The target was a ribosomal protein eL8/eL30/eS12/Gadd45 domain-containing protein.

Target sequence: MSLVEKIKEAMKKNRIVYGYREVIKFIRNNKVEIVILANNAPEKVKKMILNSNVPVEIFNGGSKEIGTICGKPYPISVIAVKAEG

Starting minibinder: DEEDEKIYQEAIKLLKEVFEKNPEYAGSYEKVAKFLRKIDPGDALETVLSMEAGDLAKLKAFVKHVEAQ

The predicted pose of the binder on its target:
Amino acid sequence: MSLVEKIKEAMKKNRIVYGYREVIKFIRNNKVEIVILANNAPEKVKKMILNSNVPVEIFNGGSKEIGTICGKPYPISVIAVKAEG
Amino acid sequence: DEEDEKIYQEAIKLLKEVFEKNPEYAGSYEKVAKFLRKIDPGDALETVLSMEAGDLAKLKAFVKHVEAQ
Repeated sequence: MSLVEKIKEAMKKNRIVYGYREVIKFIRNNKVEIVILANNAPEKVKKMILNSNVPVEIFNGGSKEIGTICGKPYPISVIAVKAEG
Repeated sequence: DEEDEKIYQEAIKLLKEVFEKNPEYAGSYEKVAKFLRKIDPGDALETVLSMEAGDLAKLKAFVKHVEAQ
């Protein structure tokens, strides 16, 4: 399953956390399947996420593309896919 | 954090300028400003910069999204 297909499937199931601030809060006490970083995410944000000991993938595209995939009229630099329980 | 707040303040400053140039959207200003703070600061700034660059379609789409929330 491609990364885009994972995102769209997770959207349908309401399993996406949007934004690095919400992602960092979520992963403190919750399992994630993966965190996805835009290739233009700020370095501070990349470091915070990579240091969080969770699965991480860098998307082959920027925050504008992630925003479009998620159906949002604004760029999104970080999303997390919640683990299914 | 302090750097994030500086970025939000810049985004809000530019948003005010966008709405001054597009007064037909004035009734949505407060909701839009509040929603920007729910977006990560860098992404919020990028959103407003695209509106400032004259992308009226971006402004319209964003206002429509915010009003639907």

All structures and outcomes here were predicted by computation, not measured in experiments.

## Mutant 1

By the model's reckoning, Asp4Pro/Phe35His/Glu46Lys was a far weaker binder than the starting design, and it could not be placed reliably on the target. Originally, Asp4 bonded to the target's Tyr20 and Lys44, Phe35 lay against its Tyr74, and Glu46 formed a salt bridge with its Lys64. Setting a lysine opposite Lys64 probably turned attraction into repulsion, though any of the mutations could have contributed.

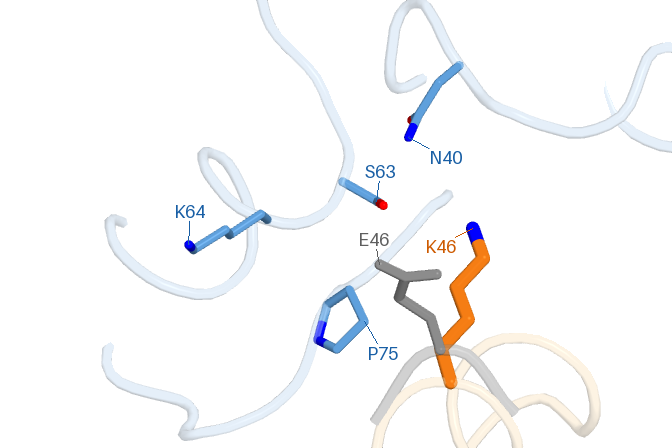
Glu46Lys near the target's Asn40, Ser63, Lys64 and Pro75, with the old side chain gray, the new one orange and target residues blue. Throughout, dashed lines are the polar contacts of just the one model drawn; only those that persist from model to model count as bonds in the text.

## Mutant 2

Phe35Lys/Asp40Ile/Asp43Phe, compared with the running best, produced much looser predicted binding and no dependable pose. Asp40 had hydrogen-bonded to the backbone of the target's Tyr20, and Asp43 to both the backbone and side chain of its Ser77. Hydrophobic side chains cannot make such bonds, and Lys35 put a charge where a ring had met the target's Tyr74.

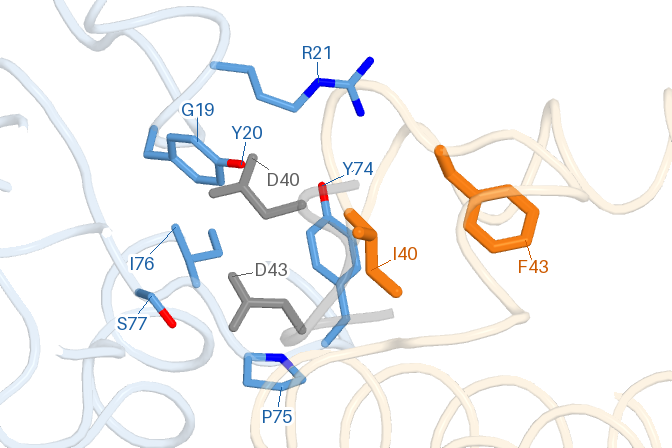
Asp43Phe and Asp40Ile overlaid on the earlier pose, near the target's Gly19 to Arg21 and Tyr74 to Ser77.

## Mutant 3

The Asp40Ile/Asp43Tyr/Glu46Val substitutions sharply reduced predicted affinity, again leaving the binder's placement uncertain. They removed the carboxylates that had engaged the target's Tyr20, Ser77 and Lys64. That stretch of the binder seemed to need polar groups of the right size.

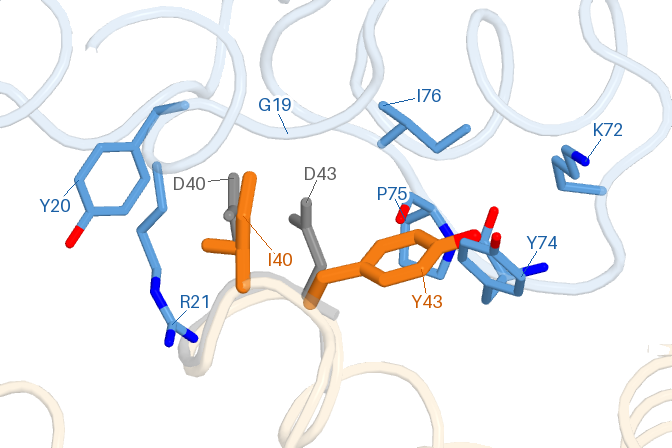
Asp43Tyr and Asp40Ile superimposed on the earlier pose, beside the target's Tyr20, Arg21, Tyr74 and Ile76.

## Mutant 4

According to the prediction, Asp4Pro made the binder worse at holding the target. Proline, in the first helix, kept neither Asp4's hydrogen bond to the target's Tyr20 nor its salt bridge to Lys44, and the binder's Asp1 also lost Lys44. New contacts from Asp40 and Pro41 to the target's Arg21 apparently did not compensate. The loss was smaller than in mutant 1, implicating that mutant's other changes too.

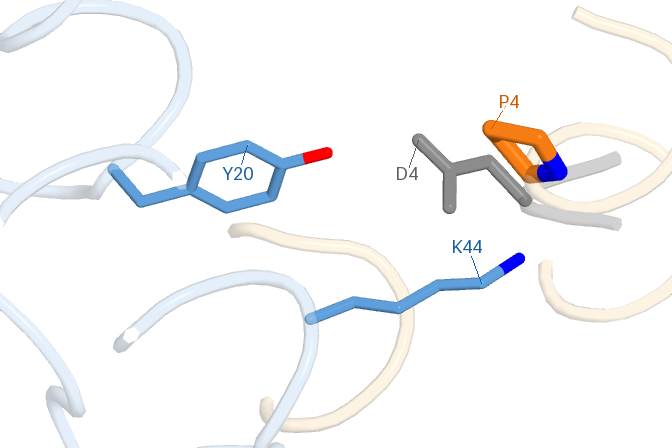
Asp4Pro with the target's Tyr20 and Lys44.

## Mutant 5

Asp1Glu/Asp4Tyr/Glu46Val was built from the running best, still the starting design, and was computed to be much the weaker binder. Tyr4 rested against the target's Tyr20 and Arg21, but Glu1 only grazed Arg21 and Val46 hardly reached Pro75. The salt bridges to the target's Lys44 and Lys64 were gone, and the added aromatic contact seemed a poor trade.

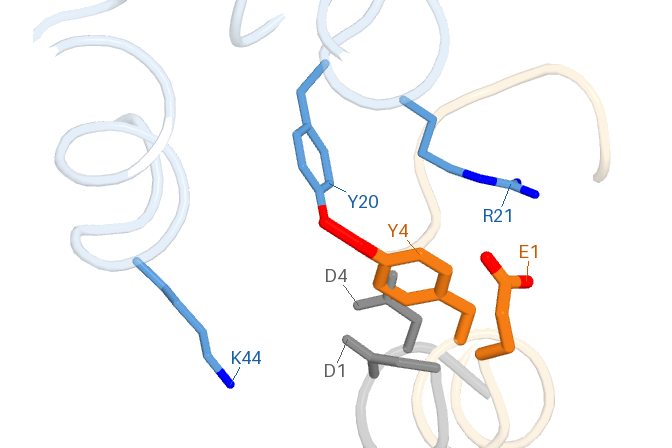
Asp4Tyr and Asp1Glu near the target's Tyr20, Arg21 and Lys44.

## Mutant 6

The model rated Ala33Lys/Thr47Leu/Lys58Leu a stronger binder, and it became the running best. Thr47 had touched the target's Tyr74, whereas Leu47, in the third helix, covered both Tyr74 and Pro75. In the fourth helix, Lys58 had merely brushed the target's Pro73, while Leu58 settled against Pro75. Position 33 made no lasting contact either way.

Elsewhere, Glu46 gained a hydrogen bond to the target's Ser63 and Pro41 met Arg21, while Asp4 lost Lys44. The leucines plausibly suited the nonpolar rings of the target's loop, although neither was tested alone.

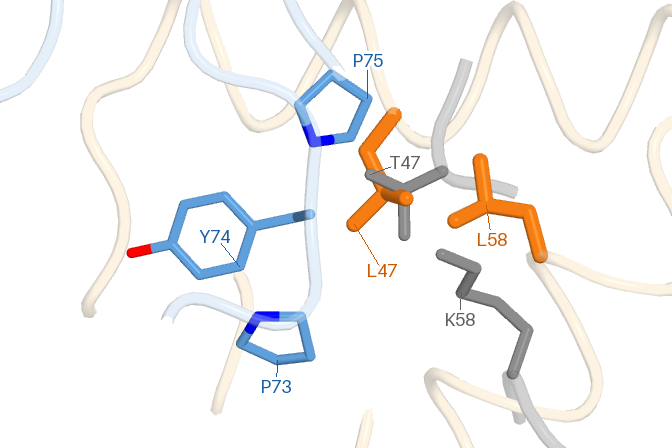
Thr47Leu and Lys58Leu beside the target's Pro73, Tyr74 and Pro75.

## Mutant 7

Ile39Tyr, set against the new running best, gave far looser modelled binding, with no trustworthy pose. From the loop between the second and third helices, Ile39 had leaned on the target's Tyr74. This single mutation suggested a snug site with little room for an aromatic ring.

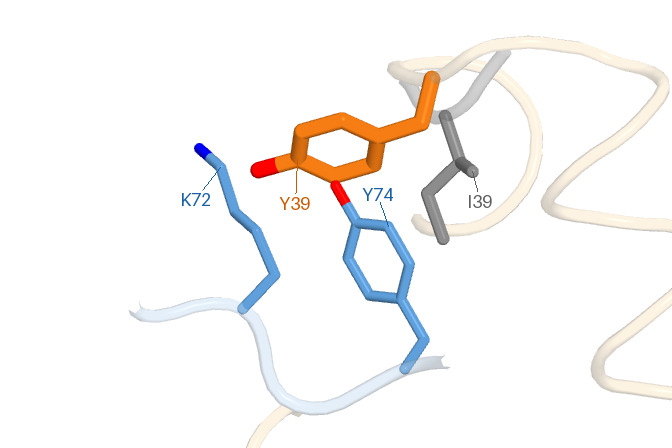
Ile39Tyr laid onto the earlier pose, near the target's Lys72 and Tyr74.

## Mutant 8

The Ile39Tyr/Glu46Lys/His65Leu combination greatly lowered expected affinity and yielded no reliable complex. In the running best, Glu46 had hydrogen-bonded to the target's Ser63 and Ser77, and His65 had rested on Pro73. Since Ile39Tyr alone had caused a large predicted loss, little could be learned about its companions.

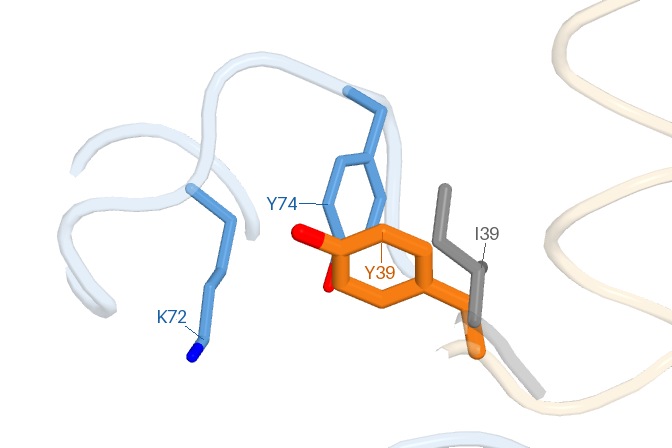
Ile39Tyr within this mutant, overlaid on the earlier pose by the target's Lys72 and Tyr74.

## Mutant 9

In the prediction, Ile7Leu/Asp43Asn/Leu58Phe left the binder far worse at holding the target. Leu7 preserved the contact with the target's Arg21, but Phe58 scarcely reached Pro75. Asn43 lay against the target's Tyr74 and Ile76 without aspartate's bond to the Ser77 backbone. An amide is a weaker hydrogen-bond acceptor than a carboxylate, so even this close substitute may have been costly.

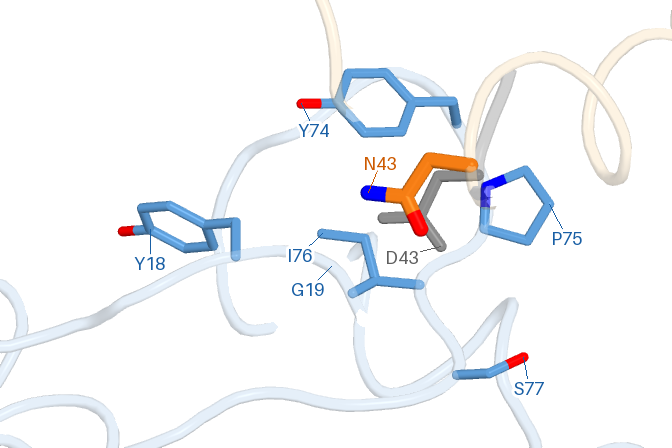
Asp43Asn near the target's Tyr74, Pro75, Ile76 and Ser77.

## Mutant 10

Made from the running best, Lys13Arg was predicted to be the stronger binder and was carried forward. Neither residue at this first-helix position touched the target consistently, and a salt bridge that Asp4 had formed with the target's Arg21 disappeared. The contacts did not explain the gain.

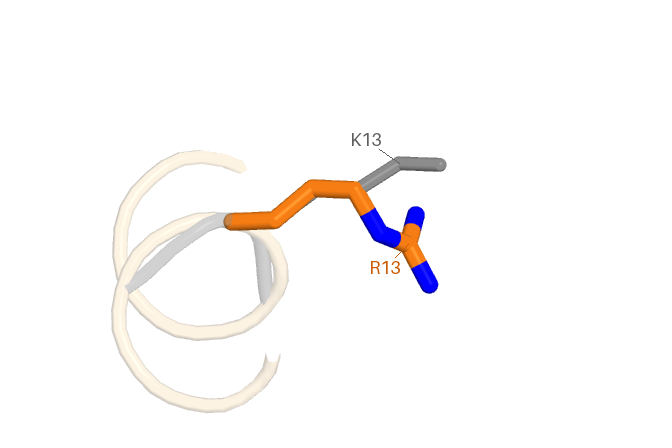
Lys13Arg with the old binder laid onto the new pose and no target residue close enough to draw.

## Mutant 11

As modelled, Phe35Trp/Asp40Ser/Leu58Ile was a much weaker binder than the running best, and its position on the target was unresolved. Asp40 had been bonding to the backbone of the target's Tyr20 and Arg21, which a short, neutral serine would probably do less well. Tryptophan may also have crowded the target's Tyr74, while Leu58 had been only marginally in contact with Pro73.

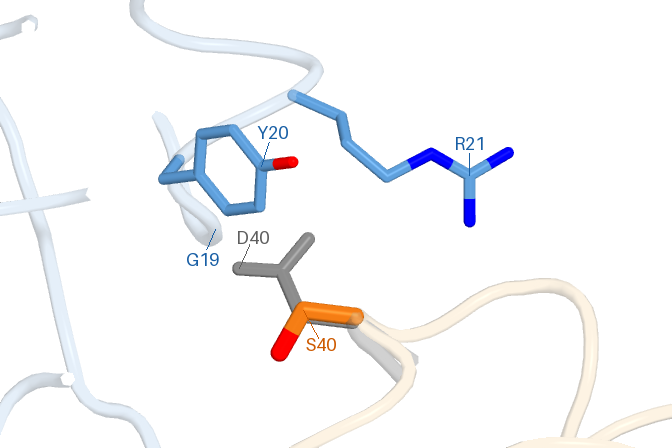
Asp40Ser superimposed on the earlier pose, beside the target's Gly19, Tyr20 and Arg21.

## Mutant 12

Glu46Asn/Phe62Trp/His65Met produced far looser computed binding than the running best. Asn46 retained the target's Ser63 and Pro75 but lost contact with Lys64. Trp62 kept the target's Pro73 and Tyr74 and added a bond to the Pro73 backbone, while Met65 still lay on Pro73. With so much preserved, the contacts hardly accounted for the drop, though losing the negative charge near Lys64 may have mattered.

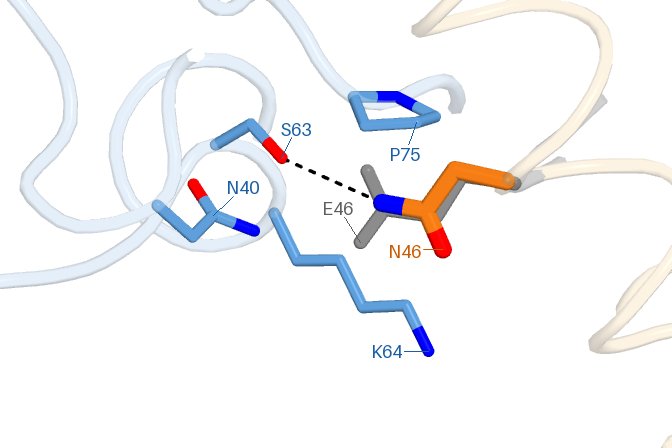
Asp-sized asparagine replacing glutamate in Glu46Asn, near the target's Asn40, Ser63, Lys64 and Pro75.

## Mutant 13

The Phe35Met/Asp43Ser/Phe62Ile substitutions cut predicted affinity steeply and shifted the binder's pose. Met35 and Ile62 kept their predecessors' partners, but Ser43 touched only the target's Tyr74, giving up the Ser77 bonds. Asp40 lost its bond to the target's Tyr20, and Tyr8 its bond to Arg21. Asp1 and Asp4 now paired with Arg21, although Asp4 also approached the target's like-charged Glu22. Asp43 may have been holding the binder in register.

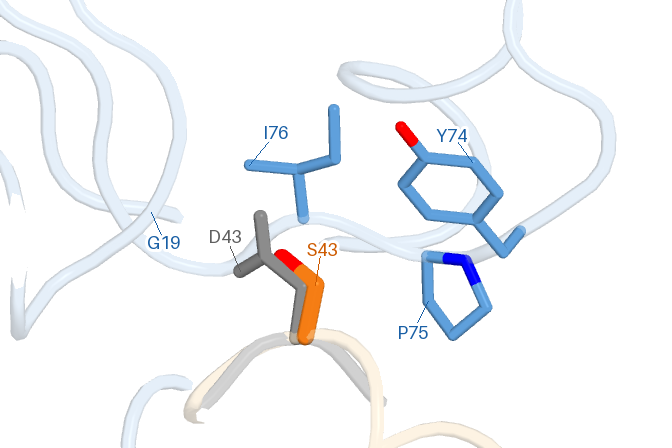
Asp43Ser with the old binder laid onto the new pose, near the target's Gly19, Tyr74, Pro75 and Ile76.

## Mutant 14

According to the model, Tyr8Leu/Arg37Asn/Ile39Phe made the binder much worse at holding the target. Leu8 could not make tyrosine's hydrogen bond to the target's Arg21, and position 37 stayed peripheral. Phe39 still met the target's Tyr74, as His65 now did, but Phe62 lost Pro73. That rearrangement was consistent with a ring at position 39 disturbing its neighbors.

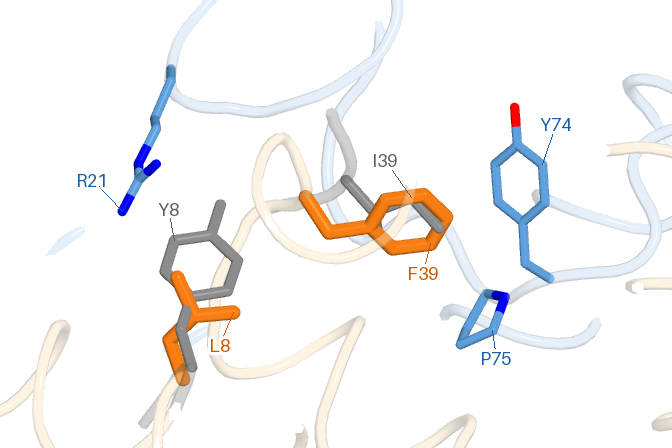
Ile39Phe and Tyr8Leu with the target's Arg21, Tyr74 and Pro75.

## Mutant 15

Glu2Asp/Gly42Ile/Met51Phe, derived from the running best, was computed to be the stronger binder and took its place. Gly42 had offered no side chain, whereas Ile42, early in the third helix, nestled against the target's Tyr20 and Pro42. Positions 2 and 51 made no persistent contact before or after.

Asp4 regained its salt bridge to the target's Arg21 as Tyr8 lost its bond there, and Glu46 lost Lys64 but bonded to the target's Asn40. Filling unused nonpolar space was a likely source of the gain, though Ile42 was never tested alone.

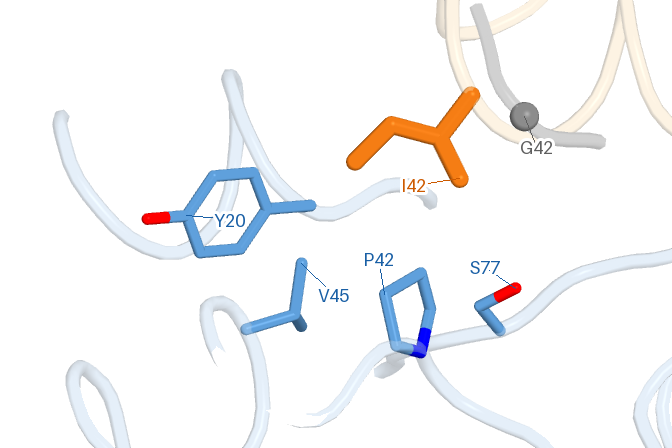
Gly42Ile among the target's Tyr20, Pro42, Val45 and Ser77.

## Mutant 16

By the model's estimate, Ile39Gln/Leu47Glu/Asp55Glu was a far weaker binder than the running best. Gln39 only skimmed the target's Tyr74, Glu47 kept Pro75 but lost Tyr74, and both Leu58 and Phe62 left Pro73. Glu55 preserved the salt bridge to the target's Lys64, so polar groups beside the nonpolar loop seemed the likelier cause.

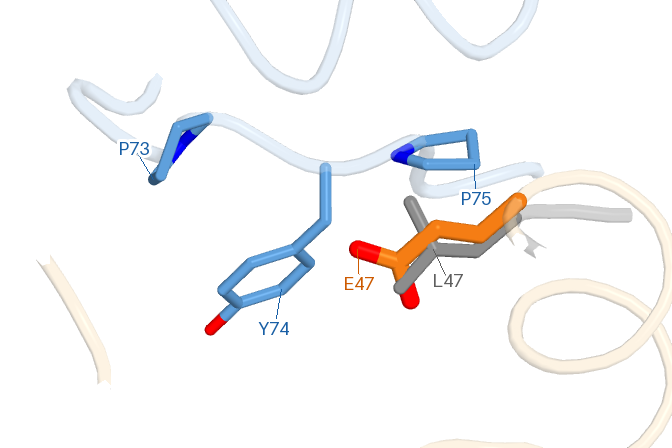
Leu47Glu beside the target's Pro73, Tyr74 and Pro75.

## Mutant 17

Pro41Val/Ser50Tyr/Asp55Gly, compared with the running best, gave looser predicted binding. Val41 largely withdrew from the target's Arg21. Tyr50 lay against the target's Lys64 where serine had hydrogen-bonded to it, and Gly55 gave up the salt bridge to the same lysine. Lys64 appeared to be better served by polar partners.

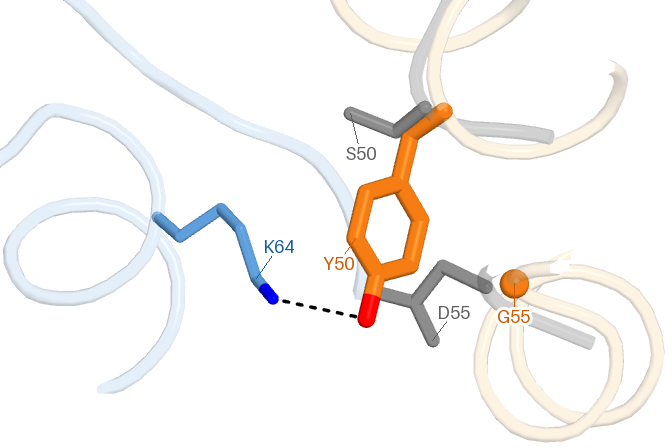
Ser50Tyr and Asp55Gly around the target's Lys64.

## What the predictions favored

The best design overall was mutant 15, which carried Glu2Asp/Lys13Arg/Ala33Lys/Gly42Ile/Thr47Leu/Met51Phe/Lys58Leu. It was predicted to bind far better than the starting design, with a confidently modelled interface.

Final sequence: DDEDEKIYQEAIRLLKEVFEKNPEYAGSYEKVKKFLRKIDPIDALELVLSFEAGDLALLKAFVKHVEAQ

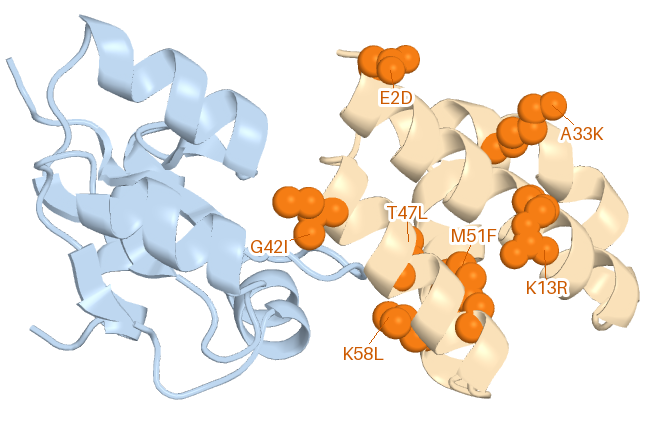
The final complex, with the target pale blue, the binder pale orange and side chains that differ from the start as orange spheres.

The predictions favored a nonpolar cradle for the target's Pro73, Tyr74 and Pro75, built from the binder's Ile39, Leu47, Leu58 and Phe62, with His65 at its edge. Ile42 added hydrophobic contact with the target's Tyr20 and Pro42, and Pro41 with its Arg21.

Beside that packing, they favored acidic anchors: the binder's Asp40 for the target's Tyr20 and Arg21 backbone, Asp43 for Ser77, and Glu46 for Asn40 and Ser63. The binder's Asp4 suited the target's Arg21, while Ser50 and an acid at position 55 suited Lys64.

The clearest things to avoid, each tested alone, were tyrosine at binder position 39 and proline at position 4. Evidence from combined mutations also argued against making position 39 or 47 polar, replacing Phe35, stripping Lys64 of its partners on the binder, or giving up the carboxylates at positions 40, 43 and 46.